A largely helical patch of small alanines, mixed with aromatic, polar and acidic side chains, poses an awkward chemical problem: a binder has to bury nonpolar surface while compensating any polar group that it strips of water. The target here was a DUF7344 domain-containing protein from Halobacteria, and the binder was a 114-residue nanobody. Every structure and binding outcome below was computed rather than measured.

Target sequence: MSDDGFRDSGDGNTSESPVPDSITRNQTVTEGLDIVCSLLASPRRRYLLYYLLSLDDAVGELDAAVNAVQAYEAAGNRTDNPPPRESLKIDLHHNHLPRLAETRNCAYDRRRGTIRFTPHPTLEELVEHTRYKELN

Starting nanobody: QVQLVETGGGLVQPGGSLRLSCTASGFTFRNRIMTWYRQAPGKQRELVAVIIVGIGITNYTDSVRGRFTISRDNTKNMVYLQMNSLKPEDTAVYYCNVAGSSSWGQGTQVTVSS

Predicted complex (target, then binder):
């Protein structure tokens, strides 16, 4: 029952995660939350996560993510010109996707531009909440 | 699967107006961001306008701000683009979409010419 990370159990690891990550049972709940909160501290990274959450089969494409993030940022900044596509693509490719991959929340194939979204349950739950607050 | 049908394009003189319509299906409309894009010959598709469907918050690229208005009808799953004060540089095929979708409709041609 790894989605009950609030149990604070120091023993009894029942996680079935296929890949070690920064939100594993070998870390305190507090440390895992710090990592999740750091991922959510970027508006652009939150918008990328909203795109990834929308995927039916958890497989996405860099170009589609760029389109989605551009739309989300445009909607969030009513008075500013939407960000240019090329600057978004560069930032997602070099910064945000590597950061999600480093924390094992996605697998990013840089050559093909494909993304497999594999979020930890805590990240997924909190992203759903932030999506509701930001887009509703 | 996401399906998008754009209508309402046509030939219009500079300074004229057109209203585009987008019928959307294959997804839950209520909590989405809908977009209009346009693509002129030989150019990349560019974002024109966005709307948060549920709450009606909108934004526009600077080249159309003040001239174009995006709106929606949640009961009909429709999105509109009212285009006023049209200029020759607005000539393009216009597409609607939902944020994050890789599916595209056929678009609707808008031609602004004297």
């Amino acid at each position: 029952m790894s989605d009950d990370g609030f149990r604070d159990s120091g023993d009894g690891n029942t996680s079935e995660s296929p890949v070690p990550d920064s939100i594993t049972r070998n870390q305190t709940v507090t440390e895992g939350l710090d990592i999740v909160c750091s991922l959510l501290a970027s508006p652009r990274r939150r918008y990328l996560l909203y795109y990834l959450l929308s995927l039916d089969d958890a497989v996405g494409e860099l170009d589609a993510a760029v389109n989605a993030v551009q739309a989300y940022e445009a909607a969030g900044n009513r008075t500013d010109n939407p960000p240019p596509r090329e600057s978004l693509k560069i930032d997602l490719h070099h910064n945000h996707l590597p950061r999600l991959a480093e924390t094992r929340n996605c697998a990013y194939d840089r050559r093909r531009g494909t993304i497999r979204f594999t979020p930890h349950p805590t990240l997924e739950e909190l992203v759903e909440h932030t999506r509701y607050k930001e887009l509703n | 699967q996401v399906q998008l049908v754009e209508t309402g394009g046509g030939l219009v003189q500079p300074g004229g107006s057109l209203r585009l319509s987008c019928t959307a299906s294959g997804f839950t409309f209520r909590n989405r961001i809908m977009t209009w894009y346009r693509q002129a010959p030989g150019k990349q598709r560019e974002l024109v306008a966005v709307i948060i469907v549920g709450i009606g918050i909108t934004n526009y690229t600077d080249s159309v701000r003040g001239r174009f208005t995006i709106s929606r009808d949640n009961t009909k799953n429709m999105v509109y683009l009212q285009m006023n004060s049209l200029k020759p540089e607005d000539t393009a095929v216009y597409y609607c979409n939902v944020a994050g979708s890789s599916s595209w409709g056929q678009g609707t041609q808008v031609t602004v010419s004297s």

Numbering runs sequentially along each chain and follows no antibody scheme. In the starting model, the binder's Ile33, Val50 and Ile52 covered the target helix from Ala71 to Ala75, while its Asn59, Asp62 and Arg65 formed hydrogen bonds along the target's Ala74 to Asn81 stretch.

## Mutant 1: I55V+A99G

Once I55V+A99G was adopted, the nanobody was predicted to bind more tightly than the starting design. In CDR2, Ile55 had rested against target Asn136, whereas Val55 met Leu135, a more natural partner for a hydrocarbon side chain. In CDR3, Ala99 had grazed target Ala68 and Ala71, while Gly99 grazed Tyr51. The pose shifted, and binder Asn59 lost its hydrogen bond to the backbone of target Asn77. This comparison could not apportion the credit, and both mutations were carried forward in the current lead.

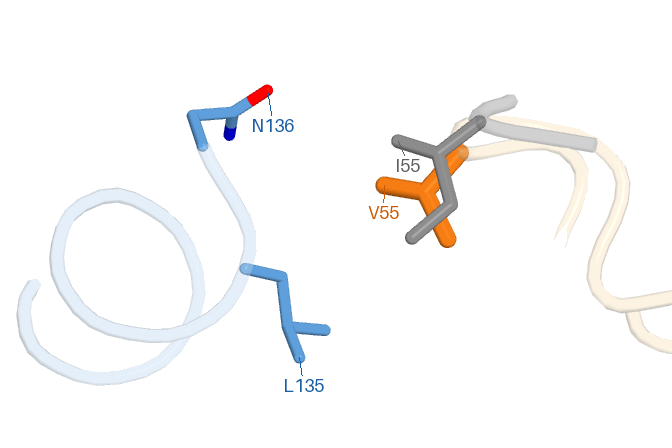
I55V near target Leu135 and Asn136, with the old binder laid onto the new pose, the old side chain gray, the new one orange and target residues blue. In every panel, a dashed line is a polar contact in that particular model; the description keeps to bonds found in a majority of the models.

## Mutant 2: G99M

Next to the current lead, G99M was predicted to bind far worse. Gly99 had lightly touched target Tyr51, but with methionine the nanobody could not be placed reliably. A long side chain may not have fitted there, and the mutation was dropped.

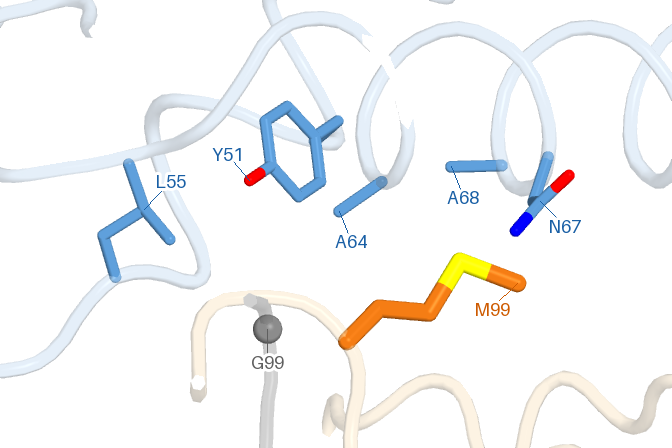
G99M with target Tyr51, Leu55, Ala64, Asn67 and Ala68.

## Mutant 3: I33Y

I33Y seemed to hurt predicted binding. In CDR1, Ile33 had lain against target Ala68 and Tyr72; tyrosine kept both and added Ala71. Binder Ser101 also gained a backbone hydrogen bond to target Asn67, and binder Ser102 reached target Asp63 and Ala64. These added contacts did not explain the decline. Ile33 stayed.

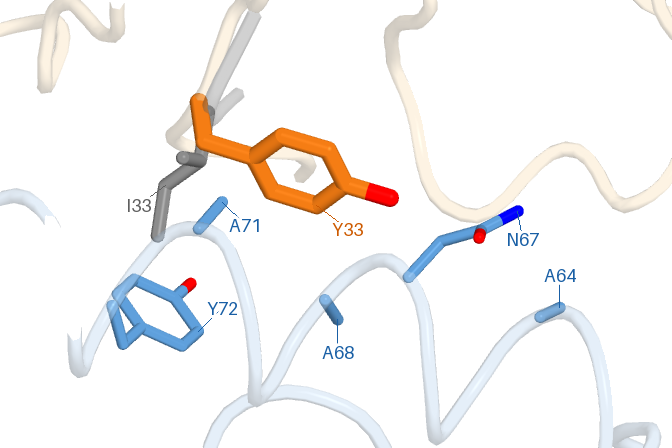
I33Y with target Ala68, Ala71, Tyr72 and neighbors, the old binder laid onto the new pose.

## Mutant 4: G99H

Introduced into the current lead, G99H was a large setback for modelled binding. Glycine's light contact with target Tyr51 gave way to an uncertain placement, suggesting that a polar ring fitted no more readily than methionine.

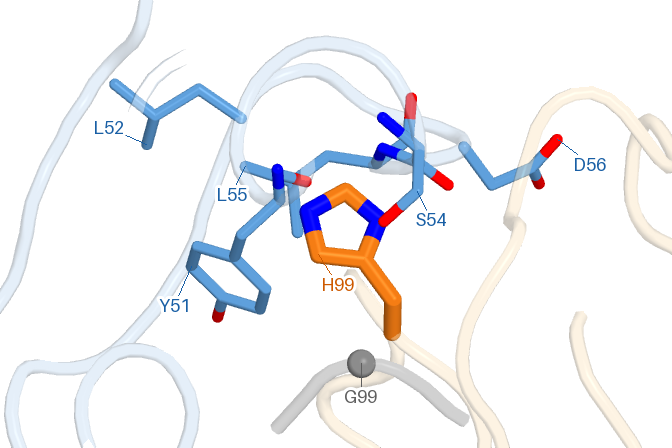
G99H laid onto the earlier pose, with target Tyr51, Leu52, Ser54, Leu55 and Asp56.

## Mutant 5: G99R

For the nanobody carrying G99R, predicted association was strongly disfavored relative to the current lead. No dependable pose emerged. Where glycine had skimmed target Tyr51, arginine would presumably have needed both room and a way to solvate its charge.

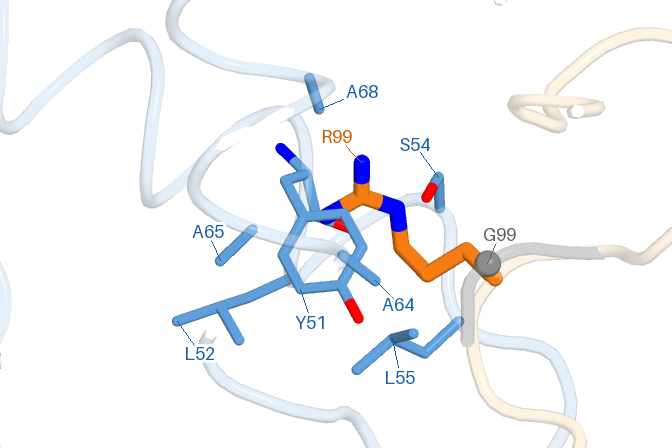
G99R laid onto the earlier pose, with target residues including Tyr51, Leu55, Ala64 and Ala68.

## Mutant 6: G99A

The computed expectation was that G99A weakened binding. The pose shifted, and the residue exchanged a faint contact with target Tyr51 for one with Ala68. Because Val55 remained, this reversion isolated position 99 and supported a contribution from glycine to the first gain. Even a methyl group apparently altered how CDR3 settled, so Gly99 was kept.

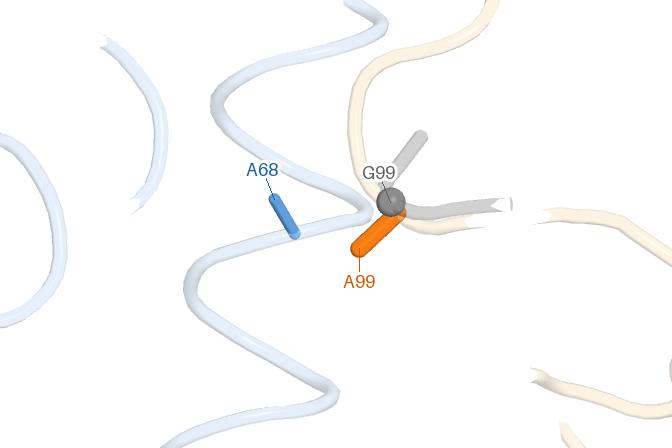
G99A with target Ala68, the old binder laid onto the new pose.

## Mutant 7: R32T

With R32T in place, the nanobody was predicted to bind about as before. Neither arginine nor threonine at this CDR1 position held a steady contact with the target, which probably explained why removing the charge mattered little. The current lead kept Arg32.

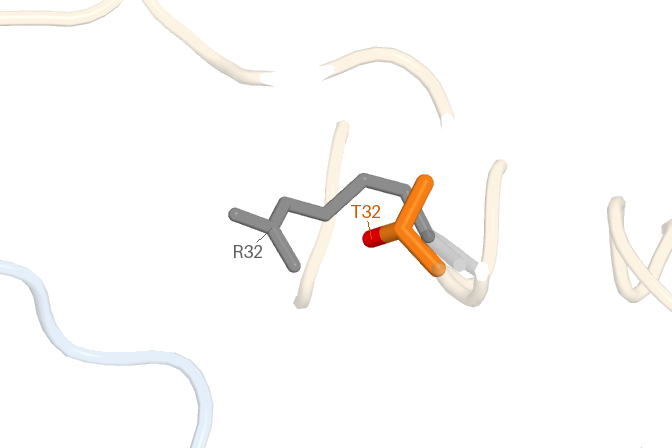
R32T, the old binder laid onto the new pose, with no target residue close enough to draw.

## Mutant 8: G99F

Compared with the current lead, G99F was modelled as a far worse binder. The glancing contact between Gly99 and target Tyr51 was replaced by an unresolved arrangement. Aromatic rings can pack well against tyrosine, but here bulk likely outweighed that possibility.

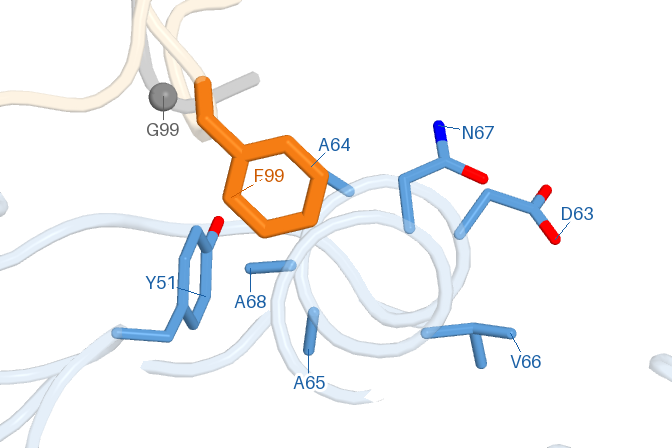
G99F laid onto the earlier pose, with target Tyr51 and Asp63 through Ala68.

## Mutant 9: R32K

R32K appeared to help predicted binding. Arg32 had lacked a steady partner, whereas Lys32, in a shifted pose, lay against target Ser54 and Asp56 and formed a salt bridge with Asp56. Both side chains are positive, so charge alone was not the explanation; lysine's compact ammonium group may have suited this acidic loop better than a broad guanidinium. The mutant became the current lead, and in its model the Gly99 backbone was hydrogen-bonded to target Tyr51.

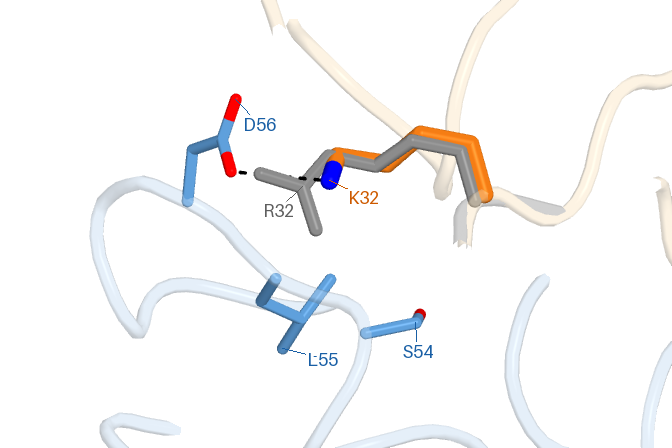
R32K with target Ser54, Leu55 and Asp56.

## Mutant 10: N59I+G99L

Introduced together, N59I+G99L were a major setback for predicted binding. Asn59 in CDR2 had rested on target Ala71 and Gly99 had bonded to target Tyr51, but the double mutant found no trustworthy pose. Earlier results cast suspicion on Leu99, although the two effects were not separated. Neither mutation was kept.

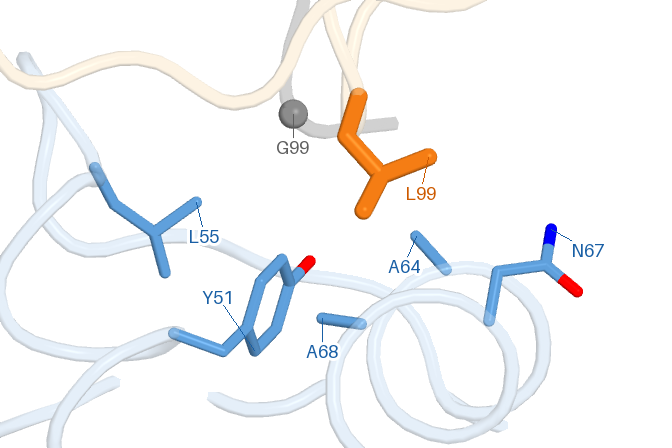
G99L with target Tyr51, Leu55, Ala64, Asn67 and Ala68.

## Mutant 11: N31L

With N31L, computed association was heavily disfavored against the current lead. Both asparagine and leucine at this CDR1 position only brushed target Ser54, yet the nanobody took a different pose. The local contacts did not account for so large a loss, and Asn31 stayed.

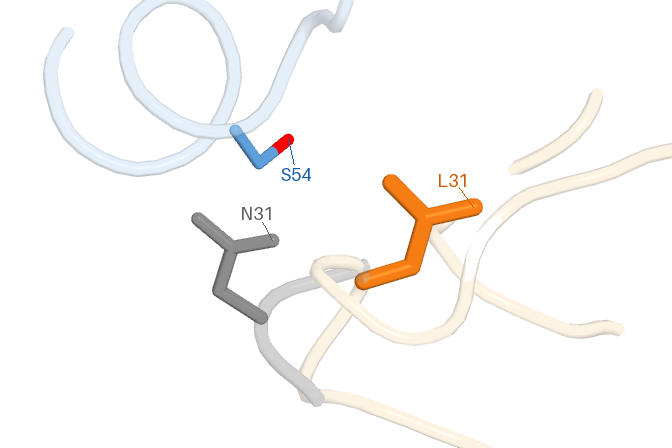
N31L with target Ser54.

## Mutant 12: G99Q

The prediction was that G99Q greatly weakened binding. The backbone hydrogen bond to target Tyr51 disappeared, leaving glutamine in marginal contact with target Tyr51, Ser54, Leu55 and Ala64. The side chain plausibly held the loop away from its bonding position.

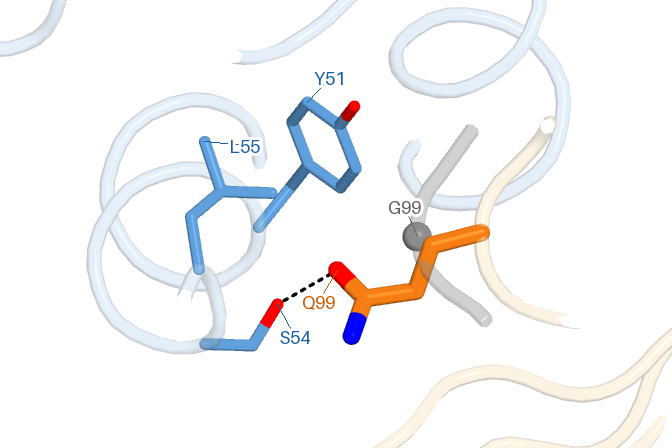
G99Q with target Tyr51, Ser54 and Leu55.

## Mutant 13: G99F

Once G99F was made again, now alongside Lys32, the nanobody was predicted to bind far more loosely. Glycine had offered its backbone to target Tyr51, whereas phenylalanine again gave no reliable placement. Lysine at position 32 evidently did not make the ring tolerable.

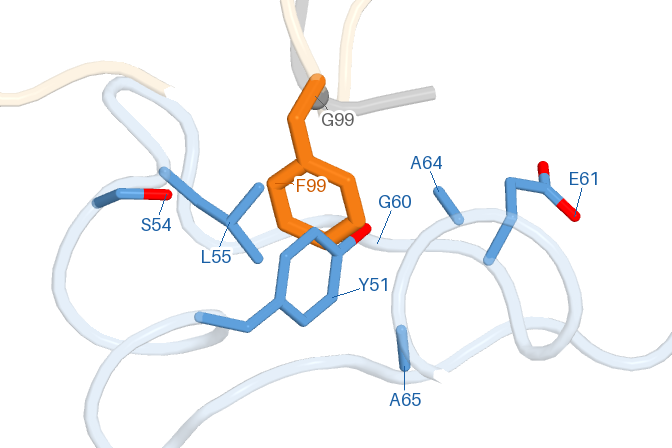
G99F laid onto the earlier pose, with target residues including Tyr51, Leu55, Glu61 and Ala64.

## Mutant 14: G99Y

Set beside the current lead, G99Y was expected to bind far worse. The pose with glycine bonded to target Tyr51 had no credible counterpart in this mutant. Adding a hydroxyl presumably did nothing to relieve the ring's bulk, and Gly99 remained.

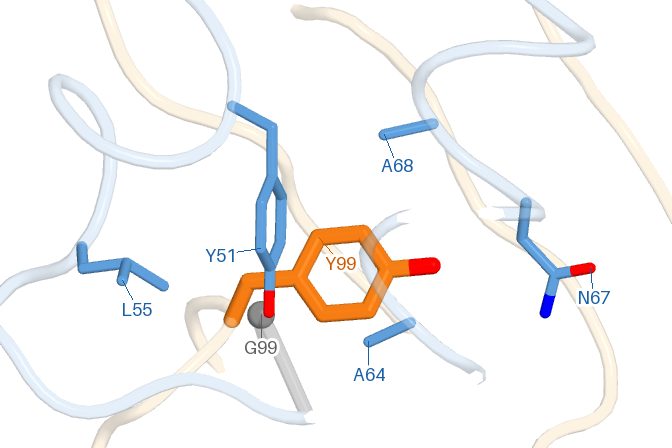
G99Y with target Tyr51, Leu55, Ala64, Asn67 and Ala68.

## Mutant 15: G100E

G100E seemed to hurt modelled binding severely. Gly100 in CDR3 had just reached target Glu61 and Ala64, and with glutamate the complex could not be modelled with confidence. Repulsion from Glu61, crowding or lost backbone freedom could each have contributed. The mutation was dropped.

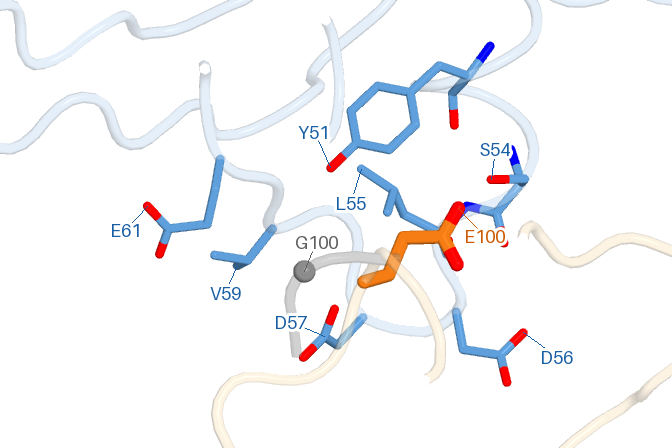
G100E laid onto the earlier pose, with target residues including Tyr51, Asp56, Asp57 and Glu61.

## Mutant 16: I52E

Placed in the current lead, I52E was a large setback for predicted binding. Like isoleucine, the CDR2 glutamate lay against target Tyr72, and it added a salt bridge to target Arg131. The pose shifted, bringing binder Ile33 against Tyr72 too. The ion pair may not have repaid the cost of desolvating a carboxylate beside an aromatic ring. Ile52 stayed.

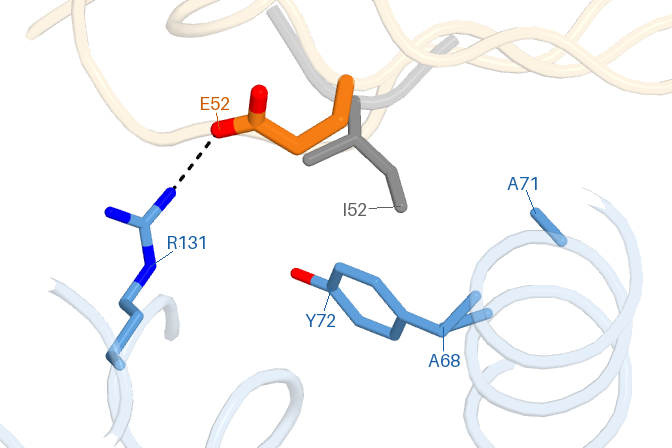
I52E with target Ala68, Ala71, Tyr72 and Arg131.

## Mutant 17: K32S

For the nanobody carrying K32S, predicted association was strongly disfavored relative to the current lead. Serine held no steady target contact, losing lysine's packing against Ser54 and Asp56 along with the salt bridge. A new contact between binder Ile33 and target Tyr72 did not compensate. Lysine's reach and charge both appeared to matter, and it was retained.

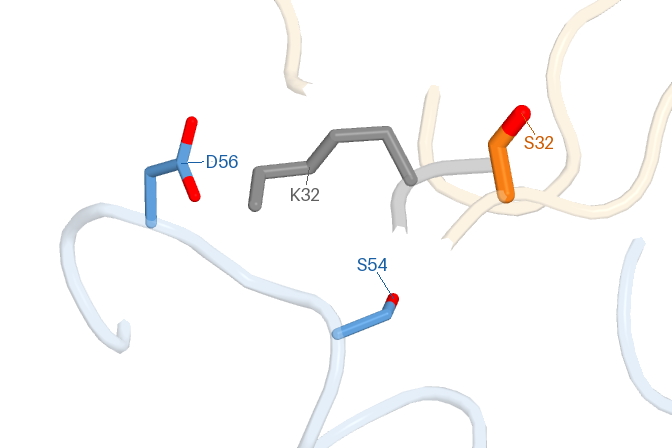
K32S with target Ser54 and Asp56.

## Final design

The best design was mutant 9, carrying R32K+I55V+A99G. It was predicted to bind far better than the start, with moderate confidence in the modelled interface.

Final nanobody: QVQLVETGGGLVQPGGSLRLSCTASGFTFRNKIMTWYRQAPGKQRELVAVIIVGVGITNYTDSVRGRFTISRDNTKNMVYLQMNSLKPEDTAVYYCNVGGSSSWGQGTQVTVSS

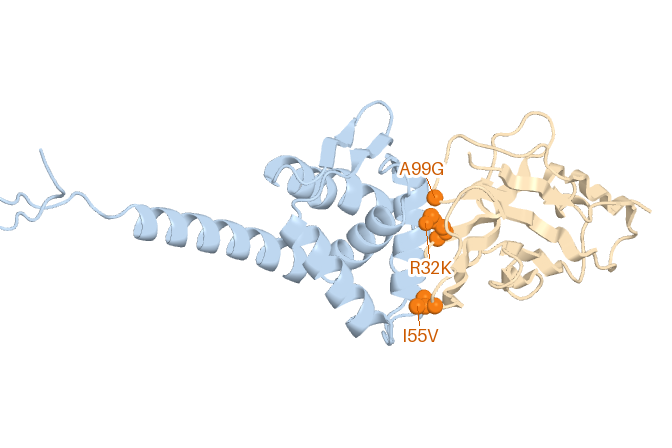
The whole final complex, with the target pale blue, the binder pale orange and side chains that differ from the start as orange spheres.

## What the predictions favored

The predictions favored lysine at binder position 32, reaching target Asp56, and glycine at 99, presenting its backbone to target Tyr51. Aliphatic side chains suited the helical face: binder Ile33 against target Tyr51, Ser54 and Ala68, and binder Ile52 against target Tyr72. Binder Tyr37 and Leu47 met target Asn67, while binder Ile57 and Asn59 covered the area around target Ala71, although none of these was varied alone.

Above all, the predictions argued against a side chain at binder position 99, where alanine fared worse and every mutant with a larger residue far worse. They also disfavored glutamate at 52 or 100, leucine at 31, serine at 32 and tyrosine at 33. Extra contacts, even a salt bridge, did not guarantee better predicted binding; this site appeared to prefer a close-fitting CDR3 backbone, nonpolar packing and a well-placed positive charge.